An antibody approaching this site had to pair with clustered acidic side chains, accommodate nearby arginines and cover exposed aromatic rings, all without stranding polar groups away from water. The target was immunity protein 21 of a polymorphic toxin system from Micromonosporaceae. All structures and changes in binding described here were computed rather than measured.

Target sequence: MRSVQSLGGPLILLPYDAVRSWTGSCGPGGEDEVDEEETEYWRVSELVRDYAEPVDAAGVQALVLANGRAPTAFMADLGLLVQVLAHGGRTPPLDRAREVLPRLEPARVTEWSCGGPGLLFDSARCGRGVHDGDGLPVALPAGRYRVSSGYWLPADDTDSSLALTTVEWLP

Starting antibody Fv: VH: QVQLQQSGADLVRPGASVKLSCTASGFFFNMLFTHWVKQRPEQGLEWIGRIDPNIGRIKYAPKFQDKATLTADTSSNTAYLQLSSLTSEDTAVYYCGRTGFISSWGQGTTLTVSS VL: DIVMTQSQKLMSTSVGDRVSITCKASQIVDDRVAWYQQKPGQSPKPLIYLADHRNTGVPDRFTGSGSGTDFTLTINNVQSDDLADYFCLQSTKSPFTFGAGTKLELK

The predicted pose of the binder on its target:
Amino acid sequence: MRSVQSLGGPLILLPYDAVRSWTGSCGPGGEDEVDEEETEYWRVSELVRDYAEPVDAAGVQALVLANGRAPTAFMADLGLLVQVLAHGGRTPPLDRAREVLPRLEPARVTEWSCGGPGLLFDSARCGRGVHDGDGLPVALPAGRYRVSSGYWLPADDTDSSLALTTVEWLP
Amino acid sequence: QVQLQQSGADLVRPGASVKLSCTASGFFFNMLFTHWVKQRPEQGLEWIGRIDPNIGRIKYAPKFQDKATLTADTSSNTAYLQLSSLTSEDTAVYYCGRTGFISSWGQGTTLTVSS
Amino acid sequence: DIVMTQSQKLMSTSVGDRVSITCKASQIVDDRVAWYQQKPGQSPKPLIYLADHRNTGVPDRFTGSGSGTDFTLTINNVQSDDLADYFCLQSTKSPFTFGAGTKLELK
């Protein structure tokens, strides 16, 4: 299954038509040489700590994921973003995510207005240089979603450590 | 939860150099965006600088520009603070912290510079 | 450099009181002001970020407020466990700078 990761910054999910408006680690006008504190990458890195959070960005409400260094995949049948923090045991991490999800009590629940099918990619990227191959497609219809985030952190290496984020459509 | 584990206390001579470490333990979180802070009883807390290996950016406070060198090793989730040409003014507790607001702190490393 | 001034170095209080600790910036900063609690022998504990957002696990009796140059940490219903040093930080402009601290102690 396809995945995306950064070298350490958060991942950002934007609808395809908003990706080019994301300035990332560039300045507000797309400049390469900027004060880091003035970048959108810095701003979302300060705002998103441990869980997935909706953040106003690029003219829409983006969904920003912590743990961007972890390989991140989307299980569309479950509306589930899986971040593999550490691989453990013999069960593939995505199969394990499916098994543990019903047992997980989310630590963070919020609402998100999704702008439509989009791309999950490294928030440090300047969006003008981002192509479909640079991220993970997340084909969610536009609408309102309940976003629930939590961690599956076993005590030892007999199981995988996961960060799990569900996106659940709200009628 | 990310835990930040710093290297142990150190006693060094004036003029030497020292390299302090800060390792993220437990889980595969973002640990590369690291700040360093100096604390002395009479001078309070002073920000030394930060390193973001994700994009290759390092920023130093001007007063530490010629004193401190920040590096990171992504394979070991470890950030380093190197202090050069040590004097008694470098005797302090040094903290590492993560994110732009410094939302997690290591336990601190006591450095003593004495002849 | 932006100087963060905490004008009171020591404040005496009683359990149950309401205490306000202030921090004044030498120039206008945006909302990138944080507050920390520190007890002897411990690393600083984050309380508030972005002037008024509580960090995870921080009790509701801690609130942050302010804008521009004037920022306040308010502790309602002071508990004995709240007796510590409190520092502000601005992260609007490098170099990031801390206040000198305010010690909160019992009367």
């Amino acid at each position: 299954m396809r995945s995306v990761q950064s070298l350490g910054g958060p991942l950002i999910l934007l609808p395809y038509d908003a990706v080019r408006s994301w300035t990332g680690s560039c300045g507000p006008g797309g400049e390469d040489e900027v004060d880091e504190e003035e970048t959108e990458y810095w701003r979302v890195s300060e705002l998103v700590r441990d869980y997935a959070e909706p953040v106003d960005a690029a003219g829409v409400q983006a969904l920003v994921l912590a743990n961007g260094r972890a390989p991140t995949a989307f299980m569309a049948d479950l509306g589930l973003l899986v971040q593999v923090l550490a691989h453990g045991g013999r069960t593939p991490p995505l199969d394990r995510a499916r098994e543990v999800l019903p047992r997980l009590e989310p630590a963070r629940v919020t609402e998100w207005s999704c702008g439509g099918p989009g791309l999950l990619f490294d928030s440090a990227r300047c969006g003008r240089g981002v192509h479909d191959g640079d991220g993970l497609p997340v084909a969610l219809p536009a609408g309102r979603y309940r976003v629930s985030s939590g961690y599956w952190l076993p005590a030892d290496d007999t199981d995988s450590s996961l960060a799990l984020t569900t996106v659940e459509w709200l009628p | 939860q990310v835990q930040l584990q710093q290297s142990g206390a150190d006693l060094v001579r004036p003029g030497a150099s020292v390299k302090l470490s800060c390792t993220a333990s437990g889980f595969f979180f973002n640990m590369l965006f690291t700040h360093w802070v100096k604390q002395r009883p009479e001078q309070g807390l002073e920000w030394i600088g930060r390193i973001d290996p994700n994009i290759g950016r390092i920023k130093y406070a001007p007063k530490f520009q010629d004193k401190a060198t920040l590096t990171a090793d992504t394979s070991s989730n470890t950030a380093y603070l190197q202090l050069s040409s040590l004097t008694s003014e470098d005797t302090a507790v040094y903290y590492c912290g993560r994110t732009g607001f410094i939302s997690s702190w290591g336990q601190g490393t006591t450095l003593t510079v004495s002849s | 450099d932006i100087v963060m001034t905490q004008s009171q170095k020591l404040m005496s209080t009683s359990v149950g009181d309401r205490v306000s600790i202030t921090c004044k910036a030498s120039q206008i900063v945006d909302d990138r002001v944080a507050w920390y609690q520190q007890k002897p022998g411990q690393s600083p504990k984050p309380l508030i970020y972005l002037a008024d957002h509580r960090n995870t696990g921080v009790p509701d009796r801690f609130t942050g407020s302010g804008s521009g140059t004037d920022f306040t940490l308010t502790i309602n219903n002071v508990q004995s466990d709240d007796l510590a040093d409190y520092f502000c930080l601005q992260s609007t402009k490098s170099p990031f700078t801390f206040g000198a601290g305010t010690k909160l102690e019992l009367k």

Numbering is sequential along each chain, not by an antibody scheme. Binder residues carry VH or VL, and unlabelled residues belong to the target. Initially, VH R50 formed salt bridges with E36 and E37, VL R32 paired with E46, and VH F33 and VL F96 lay against W42.

The first mutant, VL S91→R, replaced a CDR-L3 serine that only grazed E37 and E46. It was predicted to diminish binding, so the starting design remained the running best. The arginine formed a salt bridge with E46, but VL R32 lost its own, VH F101 left E46, and VL S94 lost a hydrogen bond to E37. The new charge seemingly competed for a glutamate that already had partners.

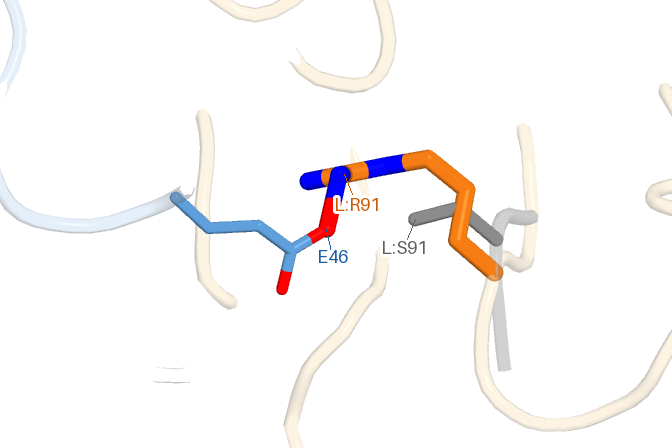
VL S91→R beside E46, with the old side chain gray, the new one orange and the target blue. Throughout, dashed lines are the polar contacts of just the one model drawn; the text counts only contacts that most of the models share.

VH T99→R changed a CDR-H3 threonine that had no lasting contact with the target. The substitution was predicted to boost binding and joined the running best. The arginine hydrogen-bonded to the backbone of S45 and V48 and rested against R49, while VH F33 gained contact with Y41. Carbonyls near the end of a helix often have hydrogen-bonding capacity to spare, and reaching them probably outweighed repulsion from R49.

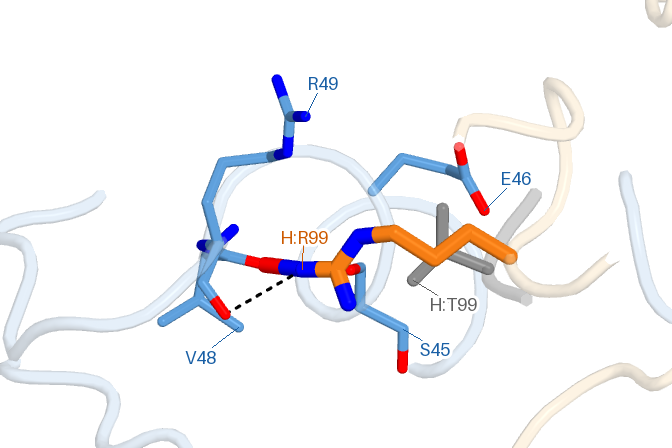
VH T99→R with S45, E46, V48 and R49.

In CDR-H1, VH F33→M exchanged a ring touching Y41, W42 and S45 for a flexible chain. Predicted binding hardly moved, and phenylalanine stayed. Methionine retained only W42 of the three, suggesting that covering the tryptophan was this position's main job.

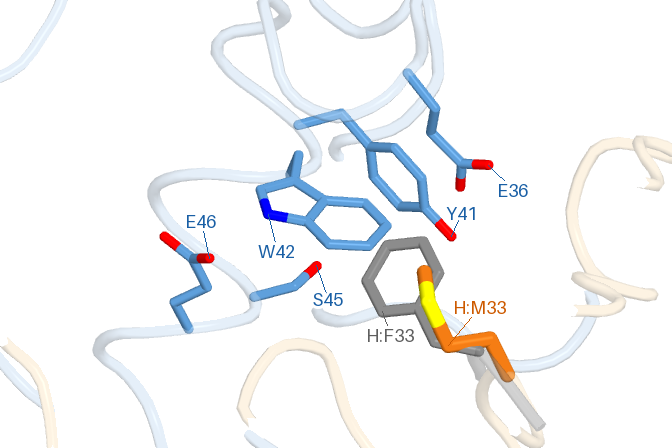
VH F33→M with E36, Y41, W42, S45 and E46.

VH G100→N added a side chain where the CDR-H3 backbone had hydrogen-bonded to E46. This was predicted to boost binding, and the mutant became the running best. Asparagine hydrogen-bonded to the backbone of W42 and nestled against W42, S45 and E46, although VH F33 lost touch with S45. A small neutral amide plausibly filled vacant space while satisfying a polar group on the helix.

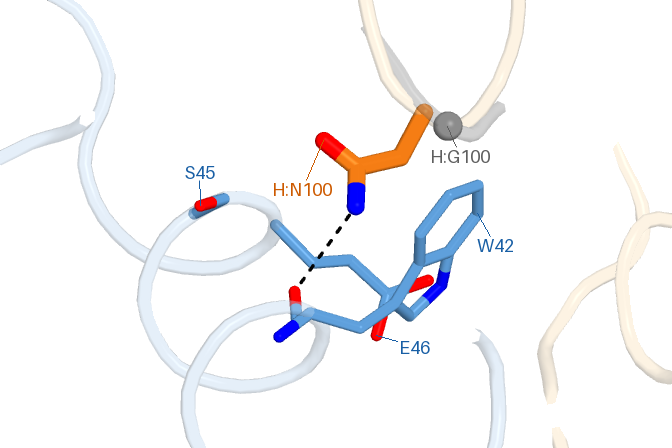
VH G100→N with W42, S45 and E46.

Next door, VH F101→Y put a hydroxyl on a ring that leaned against R49. Binding was predicted to stay about the same, so the running best stood. Tyrosine hydrogen-bonded to R49 in place of that packing, apparently an even trade.

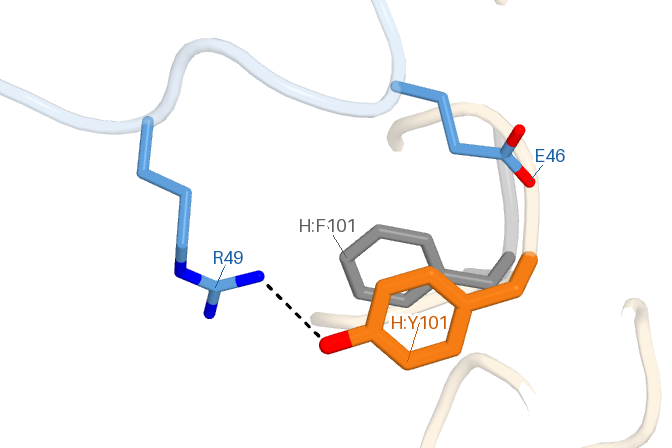
VH F101→Y with E46 and R49.

VL R32→K altered the CDR-L1 arginine that paired with E46 and hydrogen-bonded to the backbone of E37. The prediction was essentially unchanged, and arginine was retained. Lysine gave up the backbone bond but preserved the salt bridge and packing with E46, so the positive charge likely mattered more than the group carrying it.

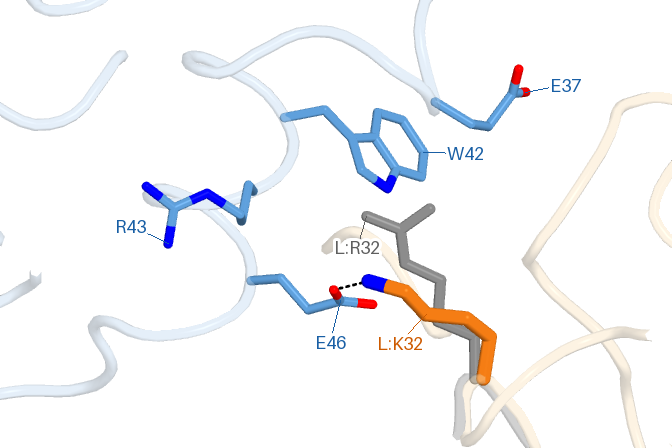
VL R32→K with E37, W42, R43 and E46.

VH P53→T replaced a CDR-H2 proline that merely brushed L7. It made no appreciable difference to predicted binding and was set aside. Threonine engaged L7 just as faintly, presumably leaving little to gain or lose.

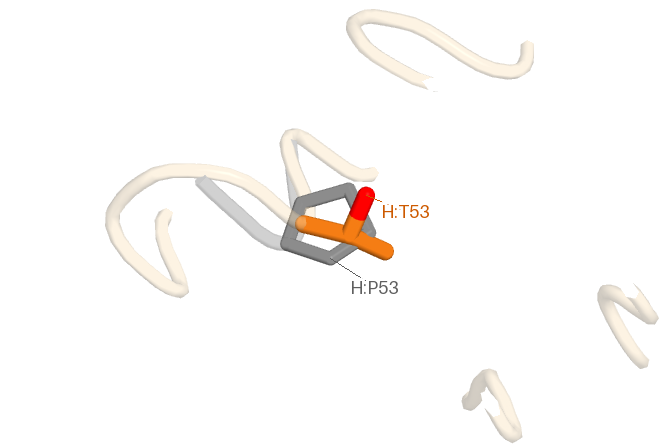
VH P53→T, with no target residue near enough to draw.

VH S103→E introduced an acid at a CDR-H3 position lacking any consistent target contact. Modelled binding held level, and serine stayed. The glutamate did form a salt bridge with R49, but such a pair may only repay the cost of removing water from both charges.

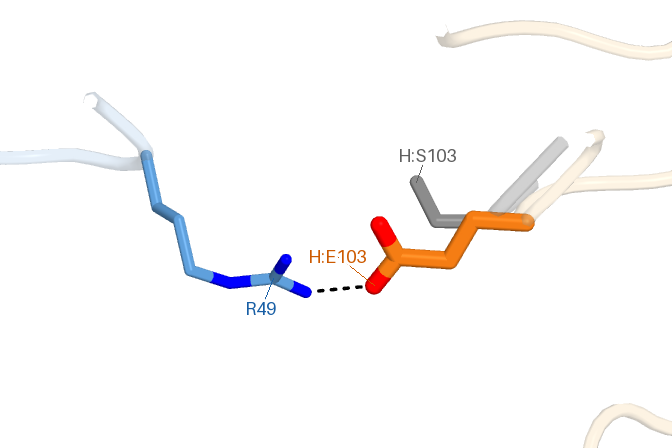
VH S103→E beside R49.

VH F28→I removed a CDR-H1 ring that lay against Y151 in the running best. The substitution was predicted to be roughly neutral and was not kept. Isoleucine only skimmed R69, while VH F29 gained a backbone-to-backbone hydrogen bond with that residue, and VH N30 and VH R99 lost contacts with R49. The loop may have compensated by settling differently.

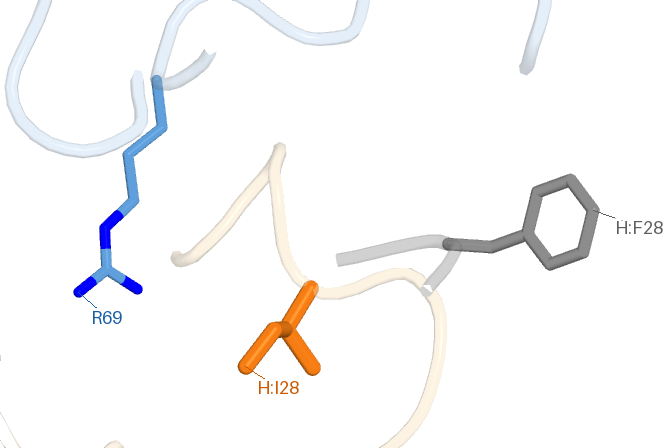
VH F28→I near R69, with the old binder laid onto the new pose.

VH F27→S shrank the neighbouring phenylalanine, which touched L85, L153 and S161. Little changed in predicted binding, and the running best carried on. Serine held no contact, but VH F28 moved onto L85 and VH F29 onto Y151. These adjacent rings appeared able to cover for one another.

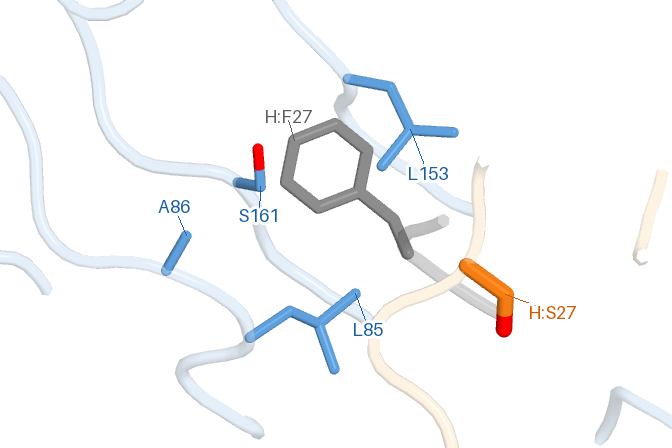
VH F27→S with L85, A86, L153 and S161.

VH D52→P replaced a CDR-H2 aspartate that sat near the like charge of E36 while touching and hydrogen-bonding to Y41. This mutant was predicted to diminish binding sharply and was dropped. Proline made no sustained contact, and VH N54 lost its hydrogen bonds to Y41 and D122. New bonds from VH R57 to the V34 backbone and VH K59 to D35 did not compensate. Aspartate probably organized a polar network around Y41, though proline's backbone constraint may also have distorted the loop.

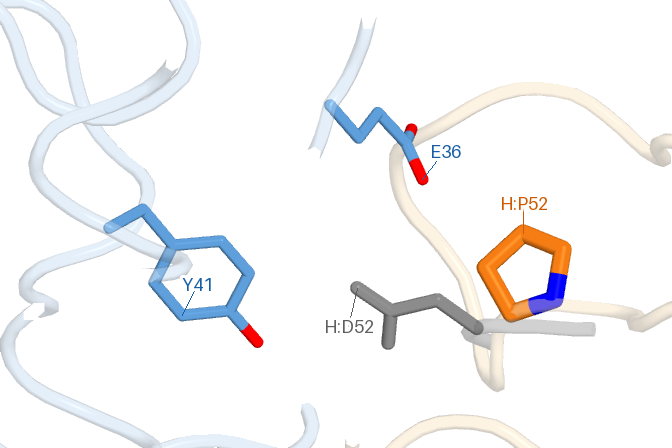
VH D52→P with E36 and Y41.

VH P53→G swapped the rigid proline at the edge of L7 for the most flexible residue. Binding was predicted to be much as before, and glycine was not adopted. Contact with L7 remained marginal, while VH R50 lost its salt bridge to E36 and VH K59 gained one to D35, perhaps cancelling out.

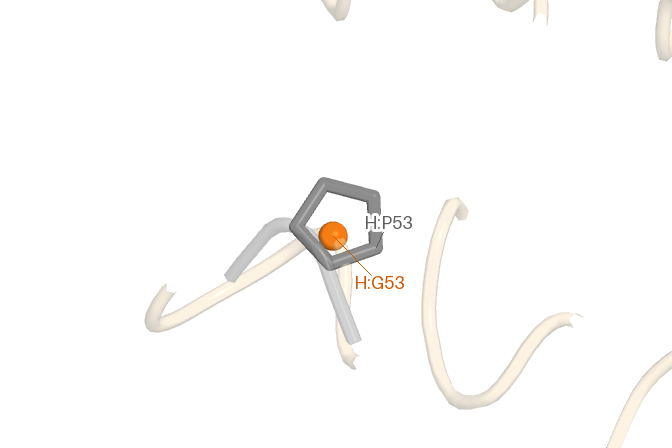
VH P53→G, with no target residue within drawing range.

VH L32→Q/P53→T/F101→H changed three residues together: leucine had rested on L7 and G8, proline had grazed L7, and phenylalanine had leaned on R49. The combination was predicted to boost binding, and all three entered the running best. Glutamine lay against G8 and G9 and hydrogen-bonded to S45, threonine still scarcely reached L7, and histidine hydrogen-bonded to R49. Elsewhere, VH R57 gained a salt bridge with E36 and VH F29 met D50. Polar side chains plausibly suited this polar surface better than hydrophobic ones. No single substitution could be credited, since only the threonine had been tried alone, to little effect.

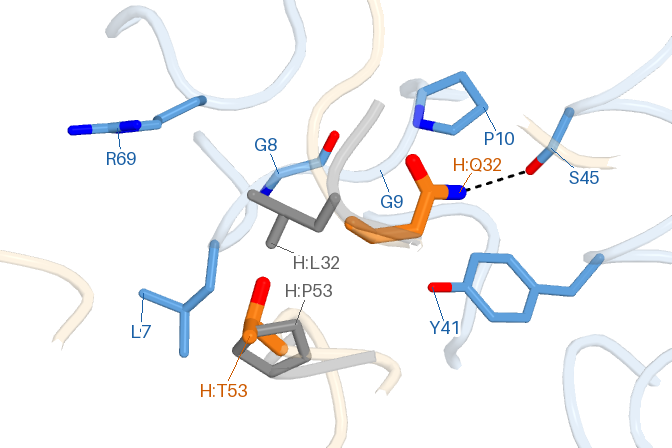
VH L32→Q/P53→T with L7, G8, G9, P10, Y41, S45 and R69.

The mutant VH R57→G/VH N100→D/VL L50→R altered an arginine bound to E36 and the S25 backbone, the asparagine set against W42, S45 and E46, and a leucine touching E46. Together these were predicted to diminish binding, and none was kept. Glycine lost the arginine's contacts, aspartate lost the W42 backbone bond and put negative charge beside E46, and the new arginine hardly reached E46 or L47. Each was a plausible cost, but their shares could not be separated.

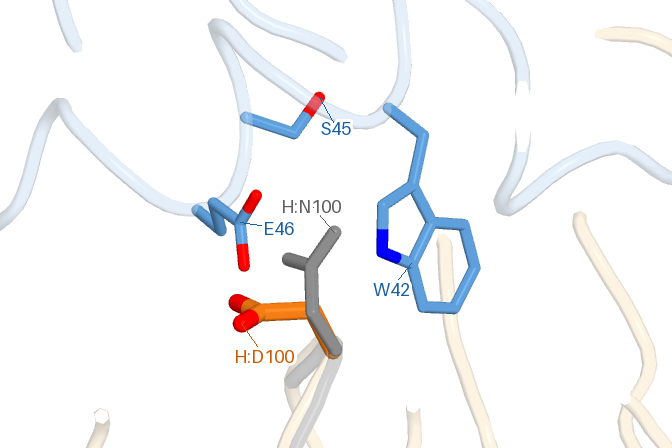
VH N100→D with W42, S45 and E46.

The overall best design carried VH L32→Q/P53→T/T99→R/G100→N/F101→H with VL unchanged, a combination predicted to boost binding greatly over the start.

Final design: VH: QVQLQQSGADLVRPGASVKLSCTASGFFFNMQFTHWVKQRPEQGLEWIGRIDTNIGRIKYAPKFQDKATLTADTSSNTAYLQLSSLTSEDTAVYYCGRRNHISSWGQGTTLTVSS VL: DIVMTQSQKLMSTSVGDRVSITCKASQIVDDRVAWYQQKPGQSPKPLIYLADHRNTGVPDRFTGSGSGTDFTLTINNVQSDDLADYFCLQSTKSPFTFGAGTKLELK

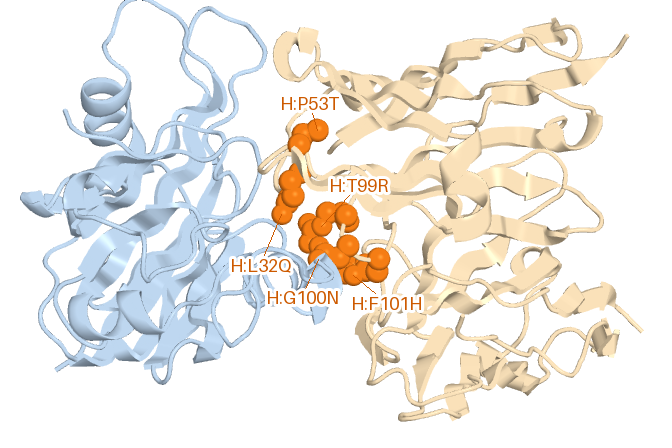
The final complex, with the target pale blue, the binder pale orange and side chains that differ from the start as orange spheres.

The predictions favored a binder that hydrogen-bonded to the target's backbone from W42 to V48, using a long donor, arginine, at VH 99 and a neutral amide at VH 100. Glutamine at VH 32 and histidine at VH 101 were favored as part of a group. Around them, the modelled interface rested on VH D52 and VH N54 bonding to Y41, hydrophobic cover for W42 at VH 33 and VL 96, and positive side chains at VH 50, VH 57 and VL 32 facing E36, E37 and E46. VH 27, VH 28 and VH 53 each tolerated the substitutions tried. The predictions argued against proline at VH 52, against an arginine at VL 91 competing for E46 and, less certainly, against stripping the side chain from VH 57 or placing an acid at VH 100.